Antibody variants against the phosphocarrier protein HPr

Our target is HPr from Negativicutes, a phosphocarrier protein of the bacterial sugar phosphotransferase system. The site combines helices, bearing both hydrophobic and charged side chains, with neighbouring loops and the acidic C-terminal tail.

Here is the target: MCQTVHCAVKGRLVGFRFILDGSDCIMTQEVVTIENKTGIHARPASIFVQTATKFKSKIQLKAKGKTVDAKSILMIMSLGLVKGTEITILADGPDEADAVKALKDLVDSKFGEE

And here is the starting antibody Fv: VH: QVQLVQSGAEVKKPGASVKVSCKASGYNFKLFLINWMRQAPGQGLEWMGWIYPVPGLTTYADKFQGRVTFTLDTSISTAYMELSRLRSDDTAVYYCARSPVSSTNPAVNKWGQGTLVTVSS VL: DVVMTQSPLSLPVTLGQPASISCRSSQSLLYDDDSNLLHWYLQKPGQSPQLLIYLASKRAWGVPDRFSGSGSGTDFTLKISRVEAEDVGVYYCMQNLDLRATFGQGTKLEIK

Modelled complex:
């Protein structure tokens, strides 16, 4: 399914036509596990949301069978993201790869927690 | 063991810019916020904003938005604060200080020695 | 912005006597049901500020037990049970609930 698969459609201009792979799913995603002691509670959530908001792409976070807007502090907080939770970061837009990398790196850094 | 060592005092004219450095040692530079504060002579502390190295994220206090820029050189564990279009009321001691993101020990807990910036015509 | 208001702004104290400093915030600093993101600093003459109390009531490493903090929500107090000469300086409360910090005006403690 396109939602769970990293897809890319590359068009190239040759004369006046594009050559497109017939995929209707274009997004970048990464899976990461929360390893910081306090999880993504209010202050780490604020950093996560501020980081996500710097990007133009639509960004979602999937965890515990729910998918939420990663640019909404209330939605992120509602997931109860504790240490050990596996999350999927999904981005769709012009800077999707950069967005996913930045958020994955942030989570992998444990938000500076030991 | 944790140290933040700042660059030396500066004397500037109105309209100029100043860039203060803050070299960190004794901890993992990438994992903590670096805050910038200032203190005018005889006055209280004023927060200017912070930079967070891992995401490259900056936040500026509203008063300084548009005049202040925070940057990093992670290869030498150094943060920079640049303040432009200086005015005489920007005369102050400028401090860098680290803080964790964590809520379990959230305070700004290590401070640089301060850098006096004097703005006079 | 969260406004932090300290009182008194000047606090002359007799050596060996108790001192108390009040800090009030314009909004609650309660982060969860038990934690207040309110911190106390001492700036001794000619020095950088140093952390005394974090999370309203927890003493930082190396801080003598004559310093204590209390309060919740919007009203906080720093107490010194017996003032010593080394306690001279300016005391600041600070909040960073949303990672954006604000400081109180400062309380200058002097030995009279």

Numbering runs sequentially along each chain. Antibody residues are marked VH or VL, and all others belong to the target. Every structure and binding outcome here comes from computation, and none from measurement.

1. We begin with VH Ser103 to Phe and VH Pro106 to Asp, in CDR-H3, where both original residues only graze the target's Arg43. Predicted affinity falls, and we keep the starting design. The variant has no reliable pose to inspect, but these residues may help shape the loop.

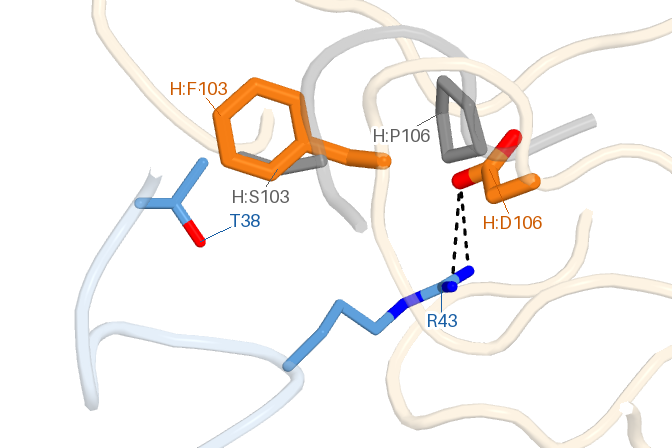
VH Ser103 to Phe and VH Pro106 to Asp near Thr38 and Arg43, with old side chains gray, new ones orange and target residues blue. Each close-up shows one of several predicted models, with close polar atoms joined by dashes; some don't hold up in repeat predictions, and the text doesn't count them.

2. This design takes VH Leu31 to His in CDR-H1 and VL Ser35 to Lys in CDR-L1. The leucine rests against Ser109, while the serine has no lasting contact. Predicted affinity rises sharply, and both substitutions carry forward. The histidine still meets Ser109, and the lysine brushes Thr38. Elsewhere, VH Phe32 and VH Pro100 now reach Gly112, and VH Val101 hydrogen-bonds to Phe111, backbone to backbone. Better seating against the tail may explain the gain, though we cannot credit either substitution alone.

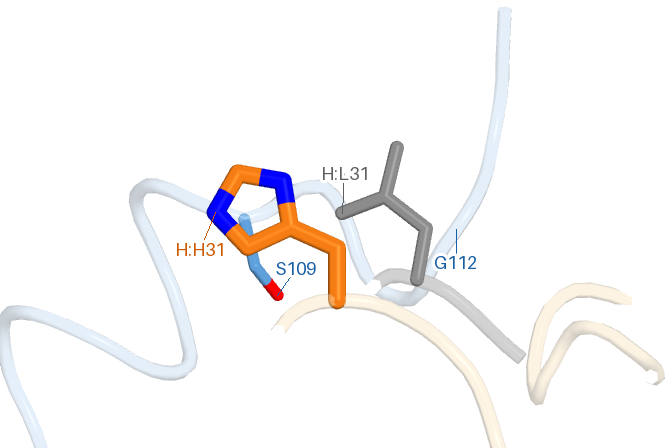
VH Leu31 to His, beside target Ser109 and Gly112.

3. Now we change VH His31 to Lys, against Ser109, and VH Pro106 to Gln, at the fringe of Arg43. The pair is predicted to destabilize the complex greatly relative to the best design so far, and is dropped. No dependable pose emerges. Both designs lacking this proline fare poorly, which hints at a structural role without isolating it.

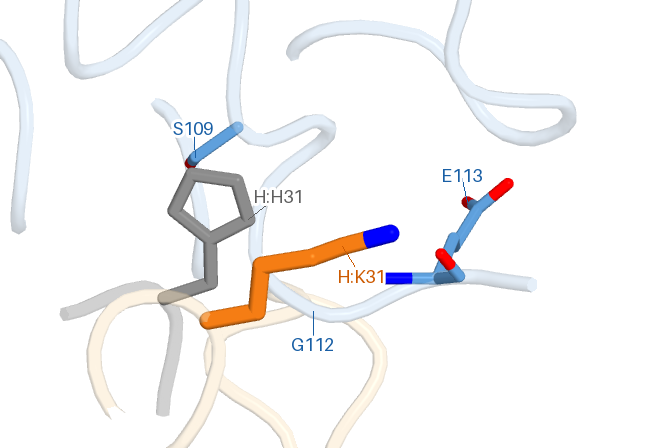
VH His31 to Lys, laid onto the earlier pose near target Ser109, Gly112 and Glu113.

4. In CDR-H2, we take VH Val54 to Ile and VH Gly56 to Asp. The valine lies against Asp105, and the glycine just reaches the target's Lys54. This design is expected to be a stronger binder and becomes the best so far. The isoleucine keeps the Asp105 contact, and the aspartate's backbone hydrogen-bonds to Lys54. A negative charge near that lysine may help, as may the isoleucine's extra bulk.

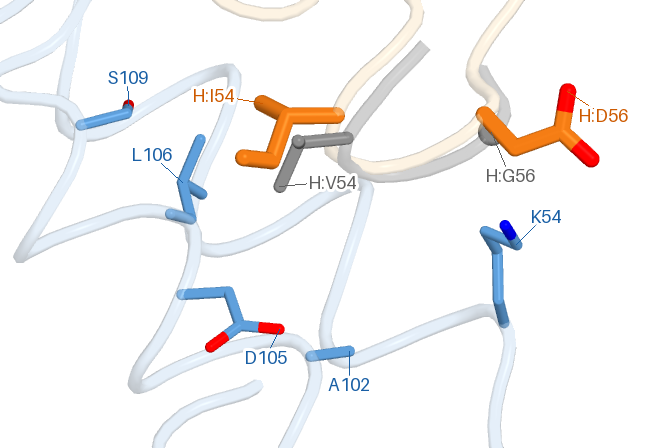
VH Val54 to Ile and VH Gly56 to Asp, with target Lys54, Asp105 and Leu106.

5. Next come VH Thr104 to Ser and VL Leu37 to Asp. The threonine touches and hydrogen-bonds to Glu113, and the leucine lies along Arg43. Predicted affinity falls steeply, so neither stays. The binding mode is uncertain. An aspartate might seem a natural partner for arginine, but this arginine may need the leucine's nonpolar surface beside it.

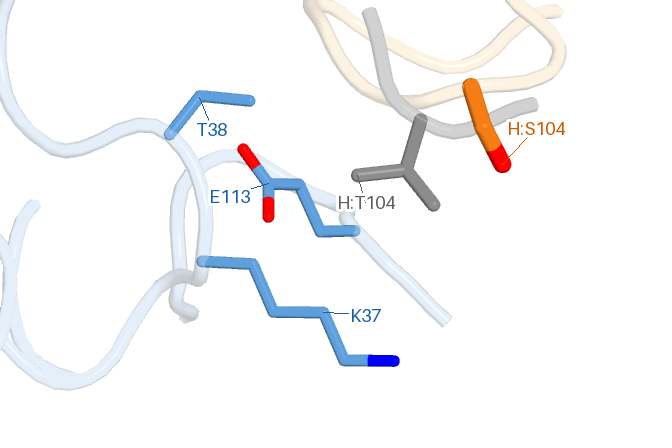
VH Thr104 to Ser, near target Lys37, Thr38 and Glu113.

6. Here we pair VH Ile54 to Thr with VL Tyr31 to Lys. The isoleucine contacts Asp105, while the tyrosine covers Ala42 and Arg43 and hydrogen-bonds to their backbone. We get what is expected to be a much weaker binder, and set it aside. Without a trustworthy pose, we can only suggest that the lysine repels Arg43 or that the threonine gives up useful packing.

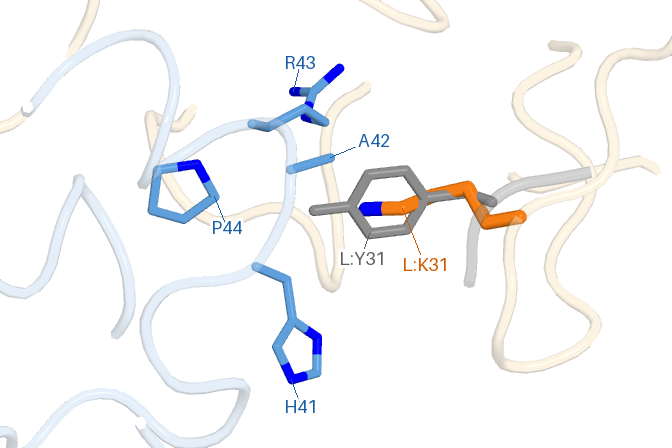
VL Tyr31 to Lys, overlaid on the earlier pose beside target His41, Ala42 and Arg43.

7. Consider VH Ile54 to Arg, against Asp105, with VL Asp32 to Thr, where the aspartate touches and hydrogen-bonds to His41. Predicted affinity falls, and the best design so far stands. The arginine meets Asp105 without forming a salt bridge, and the threonine hardly reaches His41. Backbone hydrogen bonds also disappear between VH His31 and Gly112 and between VH Pro55 and Lys54. Losing the His41 bond plausibly contributes to the cost.

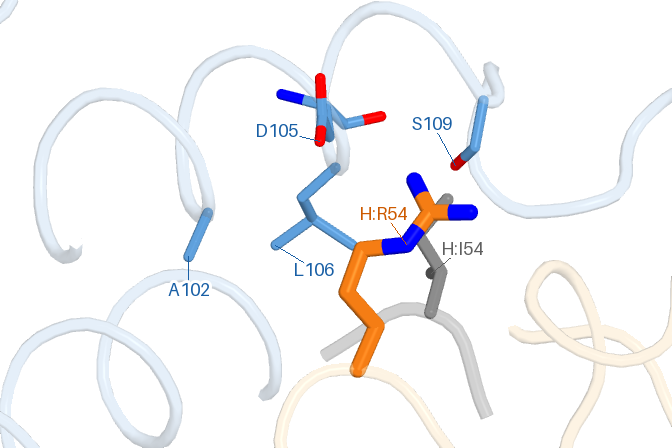
VH Ile54 to Arg, among target Ala102, Asp105, Leu106 and Ser109.

8. We turn to VH Tyr52 to Trp and VH Ser102 to His. The tyrosine sits on Ile47 and Leu106. The serine nestles against the tail, hydrogen-bonding to Glu113 and, backbone to backbone, to Phe111. These substitutions are predicted to destabilize the complex severely and are discarded. The antibody cannot be placed with confidence, perhaps because one or both larger rings crowd a close fit.

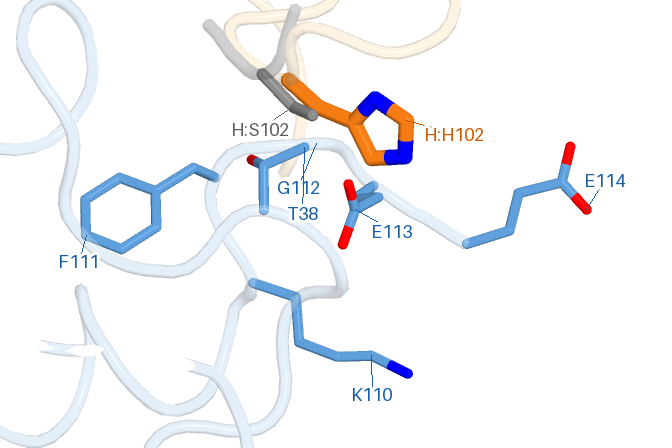
VH Ser102 to His, laid onto the earlier pose near target Thr38, Phe111 and Glu113.

9. This design makes two leucines basic: VH Leu57 to Arg and VL Leu99 to Lys. The first touches Ile47, Gln50 and Lys54, and the second Arg43 and Ile47. Predicted affinity falls a long way, and both leucines stay. No clear pose results. Probably the substitutions strip hydrophobic cover from Ile47 while putting positive charges beside the target's own.

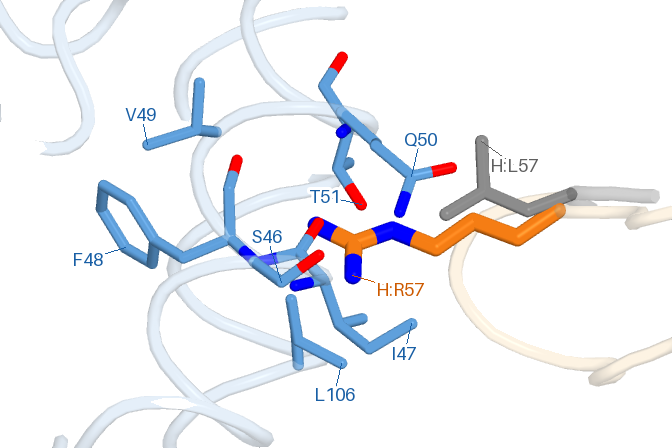
VH Leu57 to Arg, overlaid on the earlier pose by target Ile47, Gln50 and Thr51.

10. VH Thr104 to Ser returns, now with VH Asn109 to Asp. The threonine hydrogen-bonds to Glu113, and the asparagine has no persistent target contact. The design is expected to be a weaker binder and is not kept. The serine preserves the Glu113 interactions and the aspartate gains none, so contacts do not explain the loss. Still, the milder outcome suggests that VL Leu37 to Asp accounts for much of the drop in design 5.

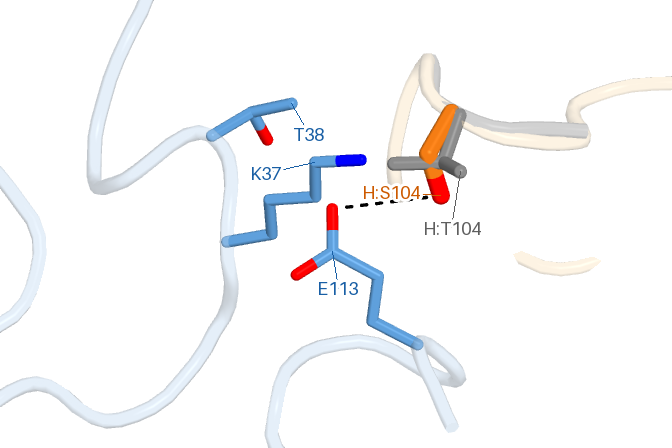
VH Thr104 to Ser, with target Glu113, Lys37 and Thr38.

11. Now we try VH Leu57 to Tyr and VH Ser102 to Arg. The leucine leans on the helix bearing Ile47, and the serine holds Phe111 and Glu113. There is a large fall in predicted affinity, so we keep neither. The pose is unresolved, but both replacements are bigger, and either may lack room.

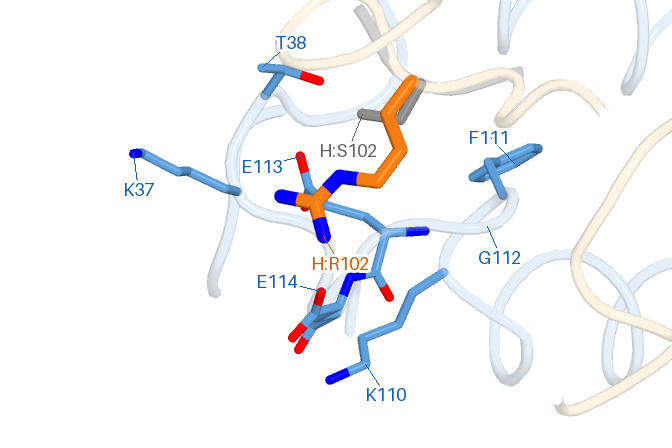
VH Ser102 to Arg, placed on the earlier pose near target Thr38, Phe111 and Glu113.

12. Next, VH Phe32 to Ser accompanies VH Leu57 to Phe. The original phenylalanine rests on Gly112, and the leucine on Ile47, Gln50 and Lys54. This is expected to be a far weaker binder, and the best design so far is unchanged. We have no convincing pose. Removing a ring may loosen the tail, while adding one may fit the helix poorly despite being hydrophobic.

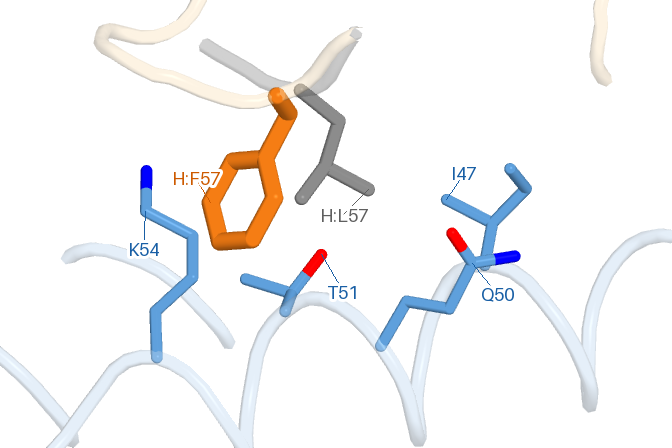
VH Leu57 to Phe, laid onto the earlier pose beside target Ile47, Gln50 and Lys54.

13. Within CDR-H3, we change VH Val101 to Tyr and VH Ser102 to Asp. The valine sits among Arg43, Pro44, Ile47 and Phe111, its backbone hydrogen-bonding to Arg43 and Phe111. The serine bonds to Phe111 and Glu113. The pair is predicted to destabilize the complex strongly and is left behind. No secure pose is found. The tyrosine may overfill the valine's niche, and the aspartate may repel Glu113.

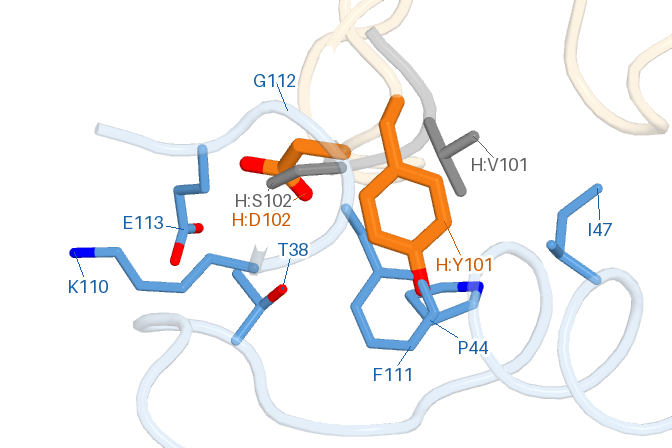
VH Val101 to Tyr and VH Ser102 to Asp, on the earlier pose with target Pro44, Ile47, Phe111 and Glu113.

14. Here we have VH Val101 to Gln and VL Asn96 to Gln. Both original residues hydrogen-bond to Arg43 through their backbones, and the valine also occupies that largely nonpolar niche. Predicted affinity falls heavily, and neither substitution is retained. The geometry is in doubt, but a longer, polar side chain seems ill suited to the niche, and either change could shift the backbone around Arg43.

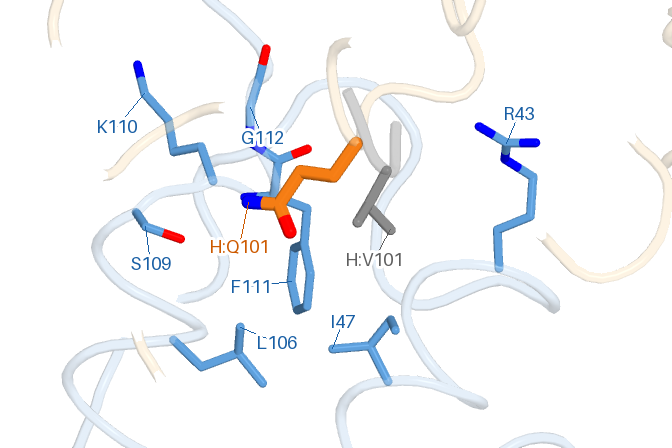
VH Val101 to Gln, overlaid on the earlier pose among target Arg43, Ile47 and Phe111.

15. We revisit VH Leu57 to Tyr, this time with VH Ser102 to Gln, replacing the residues against the Ile47 helix and against Phe111 and Glu113. The result is expected to be a much weaker binder and is dropped. Again the pose is unreliable. Glutamine is neutral, so the arginine's charge is unlikely to be the whole explanation for design 11.

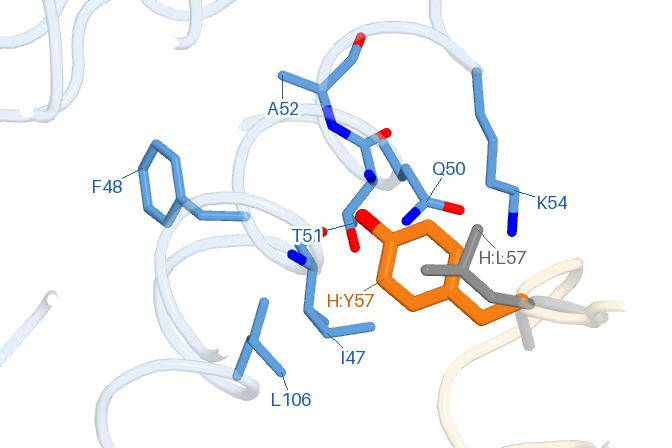
VH Leu57 to Tyr, placed on the earlier pose near target Ile47, Gln50 and Lys54.

16. This design takes VH Pro55 to Val and VL Tyr31 to Asp. The proline contacts Thr51 and Leu106, with its backbone bonded to Lys54. The tyrosine lies over Ala42 and Arg43 and bonds to their backbone. Predicted affinity rises, and both substitutions carry forward. The valine keeps the proline's contacts, while the new aspartate only skims His41. Its neighbour VL Asp32 now touches Ala42 and hydrogen-bonds to its backbone, although VH His31 loses its backbone bond to Gly112. VL Asp32 may be taking over part of the tyrosine's role, but the valine could also contribute.

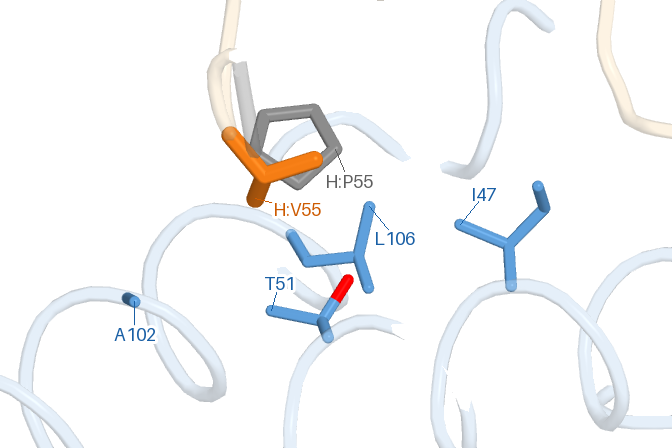
VH Pro55 to Val, with target Ile47, Thr51, Ala102 and Leu106.

17. Now we take VH His31 to Tyr, against Ser109, and VL Asp31 to Ser, at the edge of His41. Predicted affinity is essentially unchanged, so the best design so far remains. The tyrosine keeps the Ser109 contact, and the serine makes no consistent one. VH Phe32 loses touch with Glu114, and VL Asp32 loses its hydrogen bond to His41, which suggests that these interactions are dispensable or compensated here.

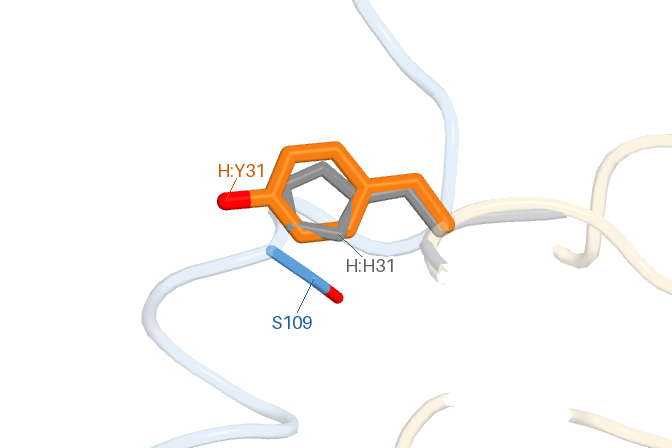
VH His31 to Tyr, beside target Ser109.

The best overall is design 16, with a predicted affinity far above that of the start. It carries VH Leu31 to His, VH Val54 to Ile, VH Pro55 to Val, VH Gly56 to Asp, VL Tyr31 to Asp and VL Ser35 to Lys, and its interface is modelled with confidence.

Its sequence is: VH: QVQLVQSGAEVKKPGASVKVSCKASGYNFKHFLINWMRQAPGQGLEWMGWIYPIVDLTTYADKFQGRVTFTLDTSISTAYMELSRLRSDDTAVYYCARSPVSSTNPAVNKWGQGTLVTVSS VL: DVVMTQSPLSLPVTLGQPASISCRSSQSLLDDDDKNLLHWYLQKPGQSPQLLIYLASKRAWGVPDRFSGSGSGTDFTLKISRVEAEDVGVYYCMQNLDLRATFGQGTKLEIK

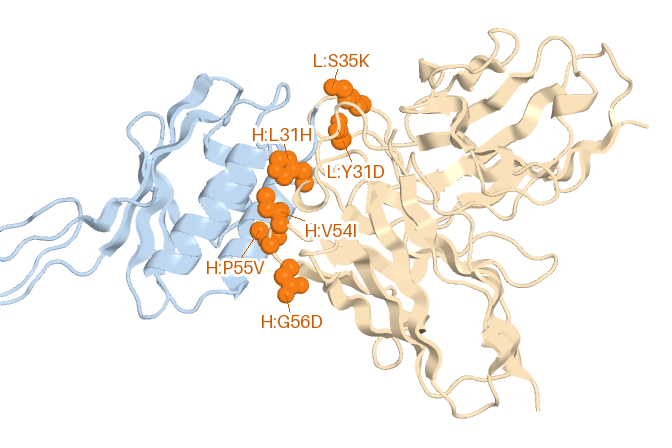
The whole final complex, with the target pale blue, the antibody pale orange and side chains that differ from the start as orange spheres.

So what does this target want? The predictions favor a hydrophobic enclosure for Ile47, built from VH Trp50, VH Tyr52, VH Leu57, VH Val101 and VL Leu99. Around Arg43, they favor nonpolar support, including VL Leu37, with backbone hydrogen bonds from VH Pro100, VH Val101 and VL Asn96. At the tail, the small hydroxyl side chains of VH Ser102 and VH Thr104 bond to Glu113, VH Phe32 covers Gly112, and VH Arg98 forms a salt bridge with Glu114.

The rim allows more variety. The favored combinations have histidine or tyrosine at VH 31, branched hydrophobic residues at VH 54 and 55, aspartate at VH 56 near Lys54, and aspartate or serine at VL 31 beside a retained VL Asp32. Because the substitutions come in pairs, each preference is an inference. With that caution, the predictions argue against enlarging VH 57, 101 or 102, replacing VH Pro106, or putting charges in place of the leucines around Arg43 and Ile47.